Biochemist: A methionine sits amid the helical surface we want to cover on this target, a DUF3077 domain-containing protein from Pseudomonas.

The target sequence is: MSKTPDPPVTAANIMATPYMPNAMFRVNPQTDTESLLANACESLASASVMLCDFAGMLEGPHRNTLLGIAQVVMLGELAVNQALEHVARLPSP

The starting minibinder, 67 residues long, is: DKESKLSPSQRTIVRSLTRSIAFLQLQIRVLDEEGPSGENEAEKAQIRAQIASLEARRQPYLEADAA

Co-folded model of the target and the binder:
Amino acid sequence: MSKTPDPPVTAANIMATPYMPNAMFRVNPQTDTESLLANACESLASASVMLCDFAGMLEGPHRNTLLGIAQVVMLGELAVNQALEHVARLPSP
Amino acid sequence: DKESKLSPSQRTIVRSLTRSIAFLQLQIRVLDEEGPSGENEAEKAQIRAQIASLEARRQPYLEADAA
Repeated sequence: MSKTPDPPVTAANIMATPYMPNAMFRVNPQTDTESLLANACESLASASVMLCDFAGMLEGPHRNTLLGIAQVVMLGELAVNQALEHVARLPSP
Repeated sequence: DKESKLSPSQRTIVRSLTRSIAFLQLQIRVLDEEGPSGENEAEKAQIRAQIASLEARRQPYLEADAA
């Protein structure tokens, strides 16, 4: 089934549009669960990479705190990953 | 150049598992910097078990992509 293409989400589009909180989730309410979970997984992964990069600039207890936060993010990412496997009907060991 | 045989969601799953494995390997390196202790060795063993579990979850996707 074809559908009308949604307008592209680009940096220029975002800047020209009136403020819309959480544009990814509100502008396109037809976004299926699989796409939402995949986007959430990539967002959490980006946060984890940034946390690990910043922790690499530190030593001592502040570094450990940032790595602890990154671990919490990783646990959330793994939960989203498992939900994505269920929605996409993928095997899980 | 070779096109991946995995769906976009499967590629996301593989990348996520790969990043989590890399993070757990980093945690082992942090513990290694603290030197050996019974507490650290037990924690590293638990992390290695987690890595093995994630590698096992990732393996079917890697095999499907290579086929």

How do they meet?

Structural biologist: All structures here are computed, and every verdict on binding is a prediction from a modelled interface score, not a measurement. The binder's first helix lies along the site, with Ser20, Phe23 and Leu24 against that methionine, target Met74. Earlier turns of this helix face the target's acidic Glu34, Glu42 and Glu77, while the second helix reaches target Leu78, Asn81 and Glu85. This design is our first reference, and each variant is built on the best design so far.

Biochemist: What does Ser9Ala do in the binder's first helix?

Structural biologist: It ties with the reference by the score and is not kept. Alanine gives up the serine's hydrogen bond to target Glu34 but still rests against that residue and target Leu84, so the bond appears dispensable.

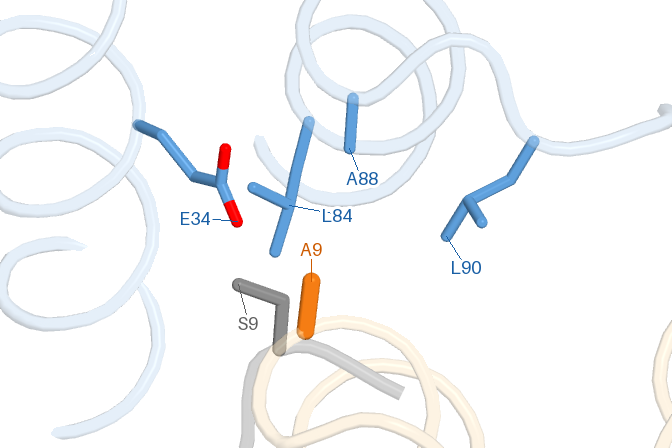
Ser9Ala near target Glu34 and Leu84, with the old side chain gray, the new one orange and target residues blue. Dashes in these pictures mark polar contacts in a single prediction; the text counts only contacts that most of the models share.

Biochemist: How about Arg19Lys/Leu24Tyr, further along that helix?

Structural biologist: This variant is superior by the score and becomes the reference. Lysine keeps the arginine's salt bridge to target Glu77 and contact with Ala45. It loses the bridge to target Glu42, but gains a hydrogen bond to Ser48 and packing against Val49. Binder Tyr24 covers target Met74, as the leucine does. Either substitution could account for the gain.

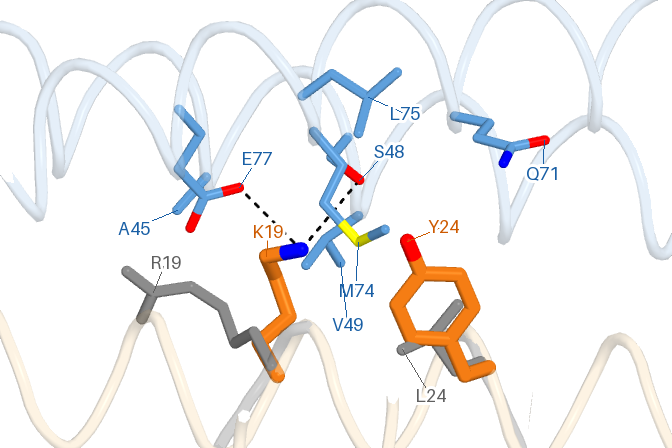
Arg19Lys/Leu24Tyr with target Ser48, Val49, Met74 and Glu77.

Biochemist: And Pro60Ser, in the second helix?

Structural biologist: The score is essentially unchanged, so the proline stays. It only grazes target Pro93, and serine finds no lasting partner, as might be expected at the edge of an interface.

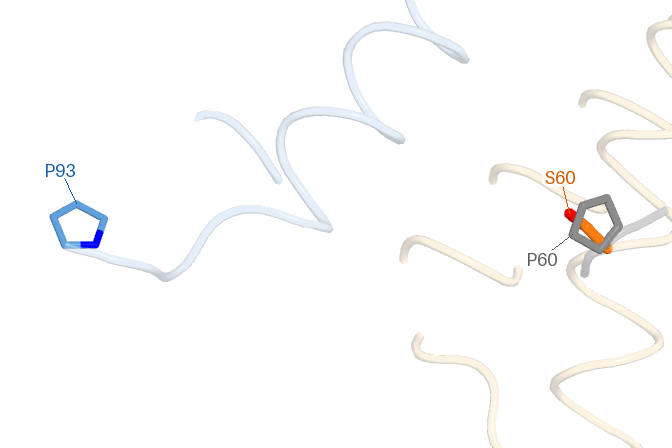
Pro60Ser beside target Pro93.

Biochemist: What happens with Glu34Asp/Leu54Arg, one in each binder helix?

Structural biologist: It is far inferior by the score. In the reference, binder Glu34 only brushes target Asn64, and binder Leu54 lightly meets target Leu78. The variant cannot be placed reliably on the target, so its contacts are unknown. A long, charged arginine may suit that nonpolar spot poorly, but the pair does not isolate it.

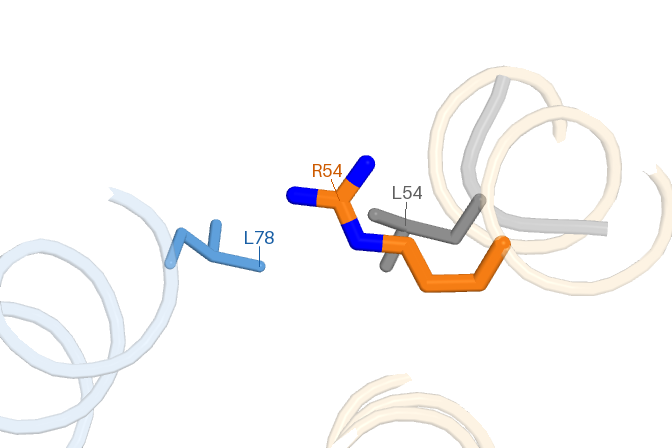
Leu54Arg beside target Leu78.

Biochemist: What about tyrosines in the first helix, Arg15Tyr/Lys19Tyr?

Structural biologist: By the score, that is far inferior to the reference, and no dependable arrangement of the complex emerges. Binder Arg15 and Lys19 ordinarily form salt bridges with target Glu42 and Glu77, respectively. Bulky, neutral rings cannot supply that charge pairing, which plausibly matters on such an acidic patch.

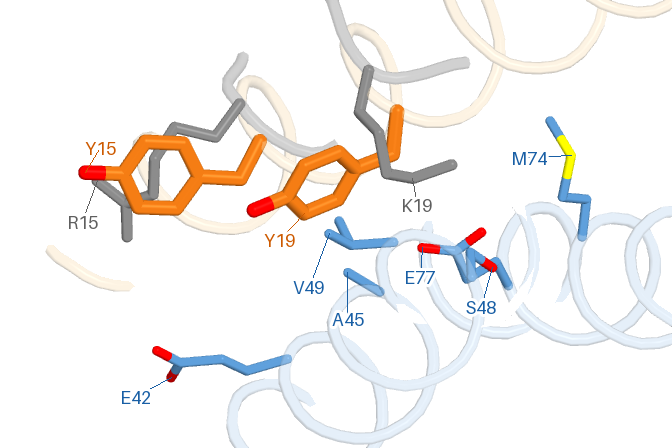
Arg15Tyr/Lys19Tyr with target Glu42, Ala45, Ser48 and Glu77.

Biochemist: How does Phe23Ile/Tyr61Leu compare?

Structural biologist: It comes out inferior by the score. Binder Phe23 spreads across target Cys52, Leu67, Ala70, Gln71 and Met74, whereas the smaller isoleucine meets Ser48, Cys52 and Met74. In the second helix, replacing Tyr61 removes a hydrogen bond to target Glu85 and packing against Leu90. Both losses may contribute.

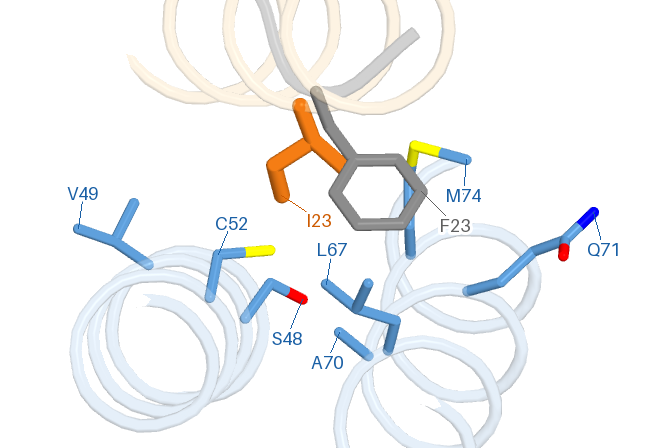
Phe23Ile among target Ser48, Cys52, Ala70 and Met74.

Biochemist: And Leu54Glu alone?

Structural biologist: That single substitution is far inferior by the score, and leaves the binder without a trustworthy position. The leucine's light touch on target Leu78 hardly explains so large an effect. Perhaps a charge is costly there, or the leucine helps hold the binder's helices together.

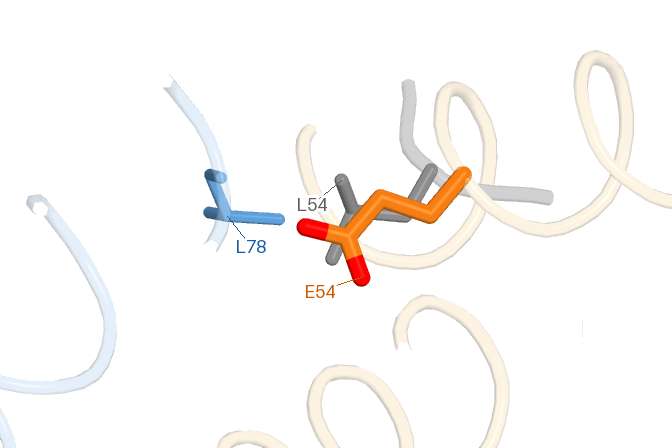
Leu54Glu next to target Leu78.

Biochemist: What does Ala56Asn/Arg57Tyr do in the same helix?

Structural biologist: The score marks it as far inferior. Binder Arg57 hydrogen-bonds to target Asn81 and forms a salt bridge with Glu85. Tyrosine still hydrogen-bonds to that glutamate, but lacks the charge and lets go of the asparagine, as does the backbone of binder Ile13. Binder position 56 has little target contact either way. I suspect the disrupted polar network, though the substitutions are not separated.

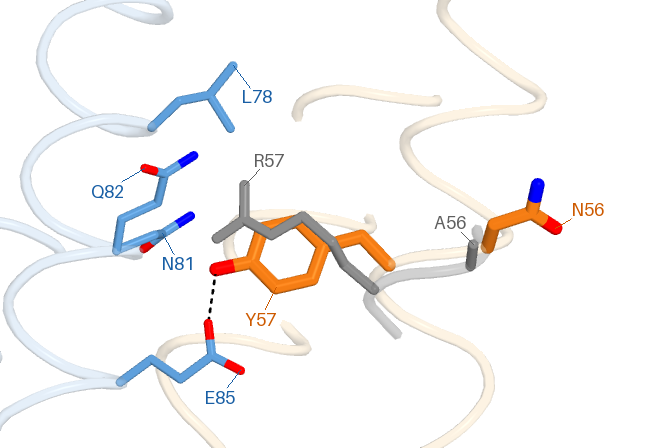
Ala56Asn/Arg57Tyr with target Leu78, Asn81, Gln82 and Glu85.

Biochemist: Where does Phe23Asn/Leu54Phe land?

Structural biologist: It is far inferior by the score, with no reliable placement to inspect. A small amide replaces the ring covering target Cys52 and Met74, while a larger ring replaces the leucine near target Leu78. Lost packing, crowding or both could be responsible.

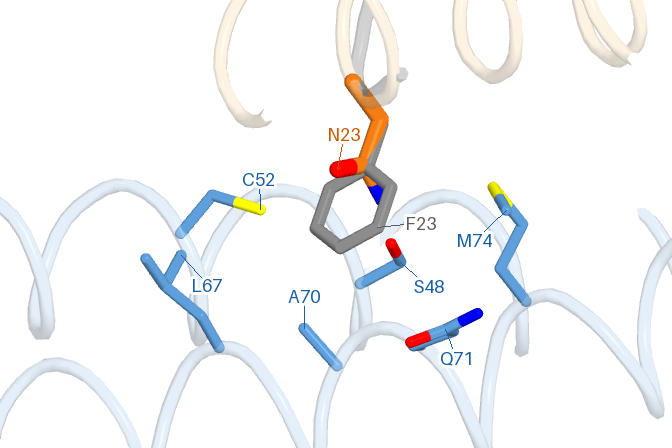
Phe23Asn laid onto the earlier design's pose, with target Cys52, Ala70 and Met74.

Biochemist: What about Lys19Arg/Tyr61Gln?

Structural biologist: This pair is inferior to the reference by the score. Arginine retains target Ala45 and Glu77 but misses the lysine's contacts with Ser48 and Val49. Glutamine holds neither of the tyrosine's target partners, Glu85 and Leu90. That fits a preference for lysine, for tyrosine or for both.

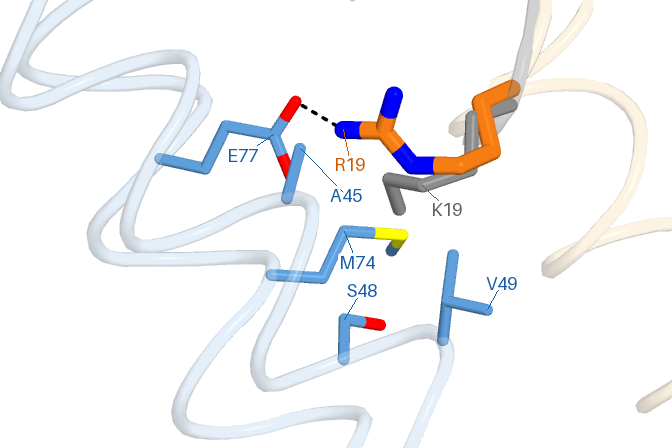
Lys19Arg with target Ala45, Ser48, Val49 and Glu77.

Biochemist: How does Thr12Trp fare, early in the first helix?

Structural biologist: It is far inferior by the score. Threonine nestles among target Ala38, Cys41, Glu42 and Leu84 and hydrogen-bonds to the glutamate. With tryptophan the modelled complex becomes uncertain, probably because the large ring cannot fit that space.

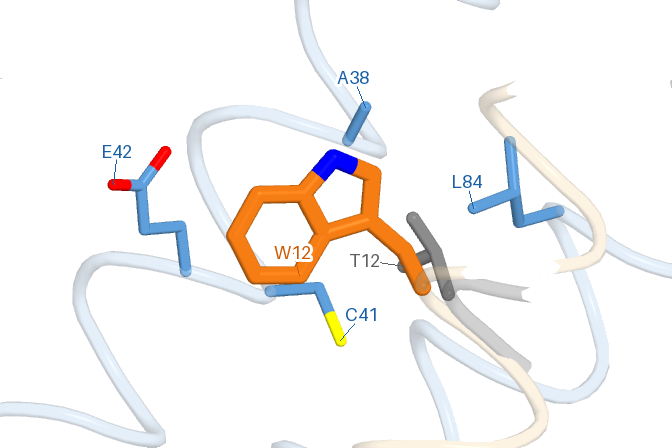
Thr12Trp among target Ala38, Cys41, Glu42 and Leu84.

Biochemist: And Gln27Ile, later in that helix?

Structural biologist: Isoleucine is superior by the score and is carried forward. The glutamine's hydrogen bond to target Gln71 disappears, and isoleucine merely skims target Leu67, so local contacts do not explain the gain. Elsewhere, binder Leu17 settles against target Asn81 and binder Tyr61 against target Glu85, which may reflect a small shift in seating.

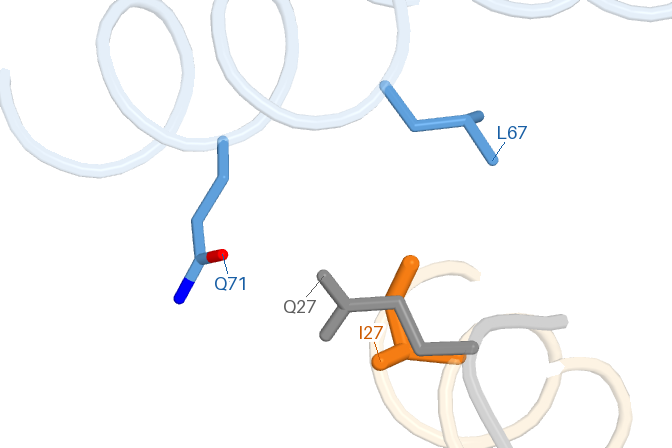
Gln27Ile with target Leu67 and Gln71.

Biochemist: What does Ile47Lys do in the second helix?

Structural biologist: It gives a new reference, superior by the score. Isoleucine has no persistent target contact, while lysine just reaches target Gln71, whose amide suits an amino group. Binder Glu34 also gains a hydrogen bond to target Asn64, so the benefit may be partly indirect.

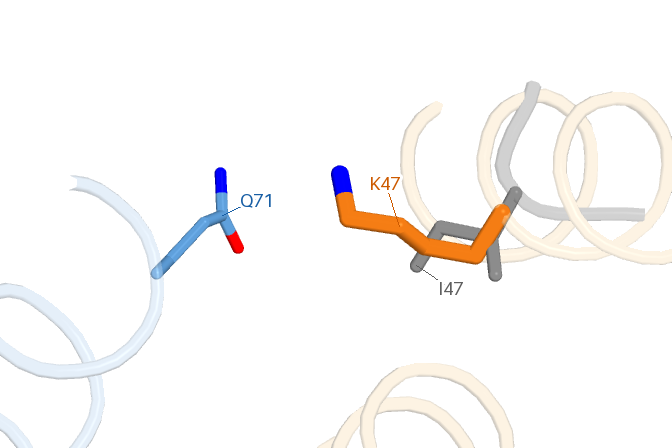
Ile47Lys near target Gln71.

Biochemist: How about Ser16Leu, back in the first helix?

Structural biologist: By the score it is far inferior. Serine hydrogen-bonds to target Glu77 and Asn81; leucine cannot, and leans on target Cys41 instead. Nearby, binder Thr12 loses its hydrogen bond to target Glu42 and packing with Cys41 and Leu84, suggesting that the added bulk displaces it.

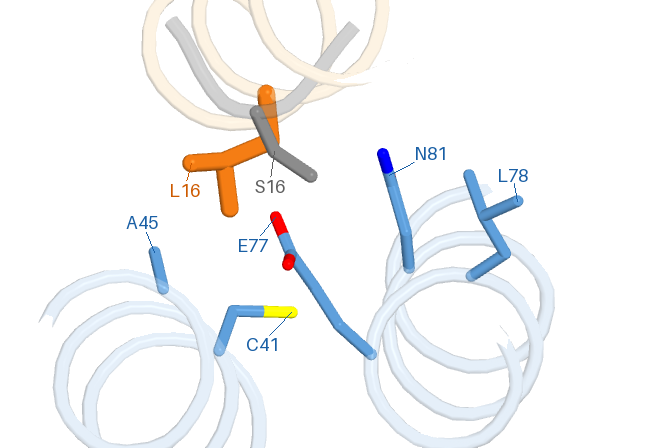
Ser16Leu with target Cys41, Glu77 and Asn81.

Biochemist: And Ser16Arg at the same position?

Structural biologist: That too is far inferior by the score, despite a salt bridge to target Glu77 and packing against Cys41 and Ala45. The serine's bond to target Asn81 is gone, and binder Thr12, Leu17 and Lys19 all lose some packing. Together, these variants suggest that a small polar side chain fits here better than a large one, even with a complementary charge.

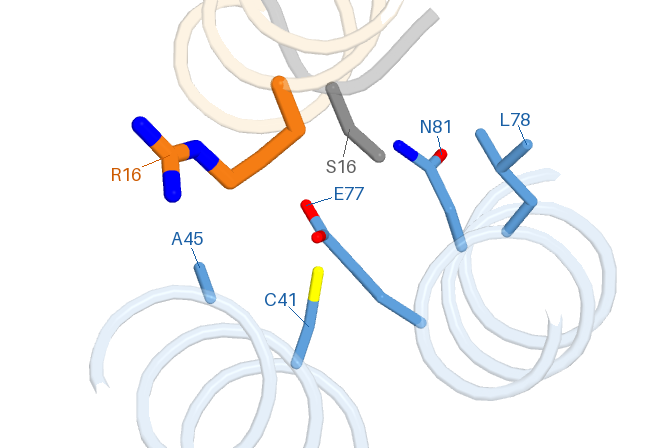
Ser16Arg with target Cys41, Ala45, Glu77 and Asn81.

Biochemist: What comes of Lys19Trp/Leu54Ile?

Structural biologist: A far inferior design, by the score. Tryptophan lies against target Ser48 and Val49 but cannot replace the lysine's salt bridge to Glu77. Isoleucine loses the leucine's faint contact with target Leu78. The missing charge is a plausible cause, although every variant changing binder Leu54 also fares badly.

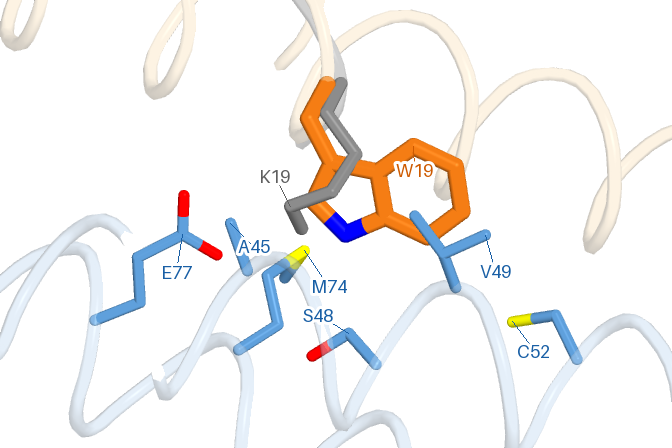
Lys19Trp with target Ala45, Ser48, Val49 and Glu77.

Biochemist: How does Ser9Asn/Ala64Gly compare?

Structural biologist: It is inferior by the score. Asparagine keeps contact with target Leu84 but leaves target Glu34, and binder Thr12 also loses some packing. Binder position 64 has no stable target contact before or after, though glycine may loosen the second helix. Since Ser9Ala is tolerated, the serine's lost hydrogen bond alone is an unlikely explanation.

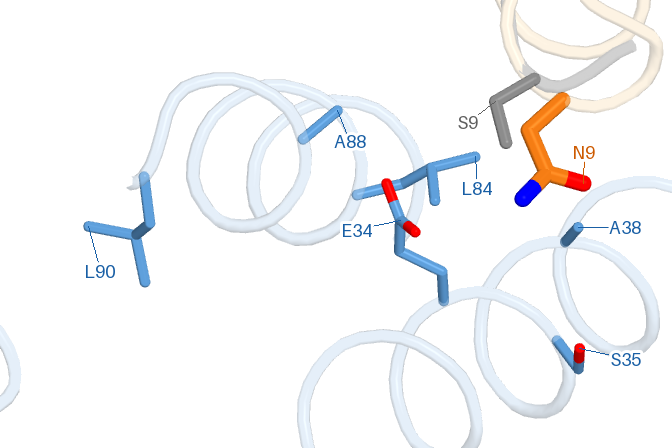
Ser9Asn near target Glu34, Ala38 and Leu84.

Biochemist: What about Leu17Gly/Glu34Pro, both in the binder's first helix?

Structural biologist: The variant is far inferior by the score, and its position on the target is unresolved. It removes the side chains that rest on target Asn81 and hydrogen-bond to target Asn64. Glycine and proline also tend to destabilize helices, so the binder's fold may suffer.

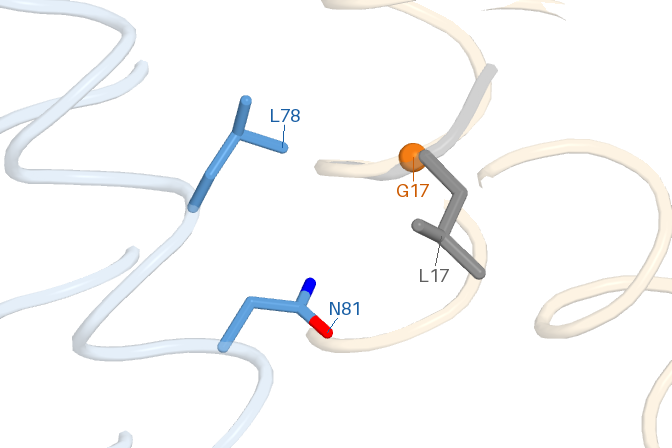
Leu17Gly beside target Leu78 and Asn81.

Biochemist: And Phe23Gln/Ala64Leu?

Structural biologist: Superior by the score, it becomes the reference. Glutamine preserves the ring's packing against target Cys52 and Met74 while adding hydrogen bonds to target Ser48 and the backbone of Ala70. It seems long enough to cover the nonpolar patch and reach its polar rim. Binder Leu64, like the alanine, stays clear of the target, but it could help the fold, so the credit cannot be assigned.

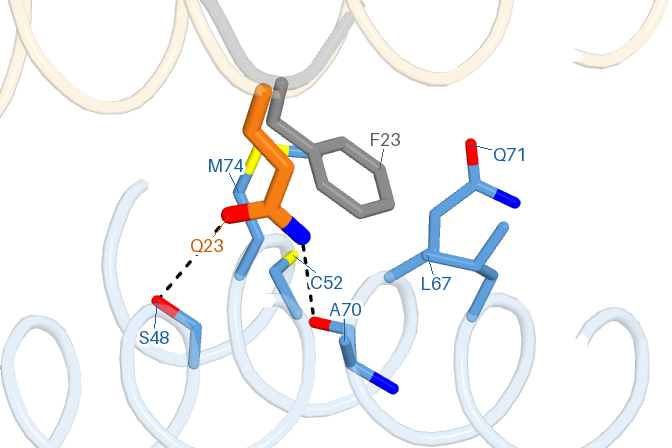
Phe23Gln among target Ser48, Cys52, Ala70 and Met74.

Biochemist: Which design is best overall?

Structural biologist: That one, which is far superior to the start by the score and has a confidently predicted interface. It carries Arg19Lys/Phe23Gln/Leu24Tyr/Gln27Ile/Ile47Lys/Ala64Leu.

Its sequence is: DKESKLSPSQRTIVRSLTKSIAQYQLIIRVLDEEGPSGENEAEKAQKRAQIASLEARRQPYLELDAA

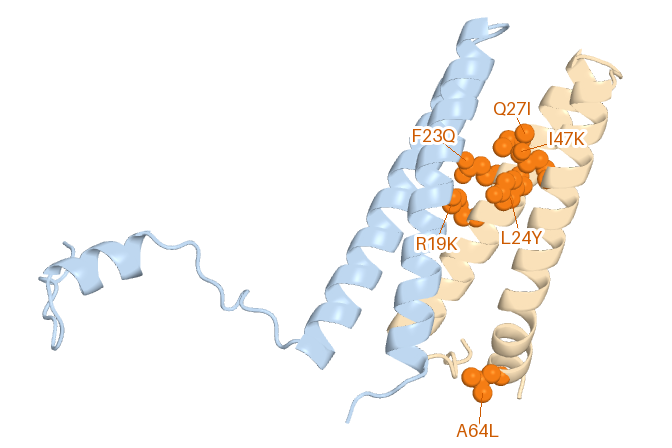
The whole final complex, with the target pale blue, the binder pale orange and side chains that differ from the start as orange spheres.

Biochemist: So what does this target want from a binder?

Structural biologist: The predictions favor a first helix with small polar residues where it approaches closely: binder Thr12 at target Glu42, and binder Ser16 at target Glu77 and Asn81. Around them they favor positive charges, with binder Arg15, Lys19 and Arg57 pairing with target Glu42, Glu77 and Glu85, respectively. Binder Tyr61 also hydrogen-bonds to that last glutamate.

Near target Met74, the favored design mixes packing with hydrogen bonding. Binder Gln23 and Tyr24 cover the methionine, though each arrives alongside another substitution. Binder Ile27 and Lys47 are each favored individually, and in the final model they meet target Gln71 through packing and a hydrogen bond, respectively.

The predictions argue against bulk at binder positions 12 and 16, and for keeping leucine at 54 despite its modest contact. Less directly, from paired substitutions, they argue against putting glycine or proline into the first helix and against trading the salt-bridging residues for aromatic rings.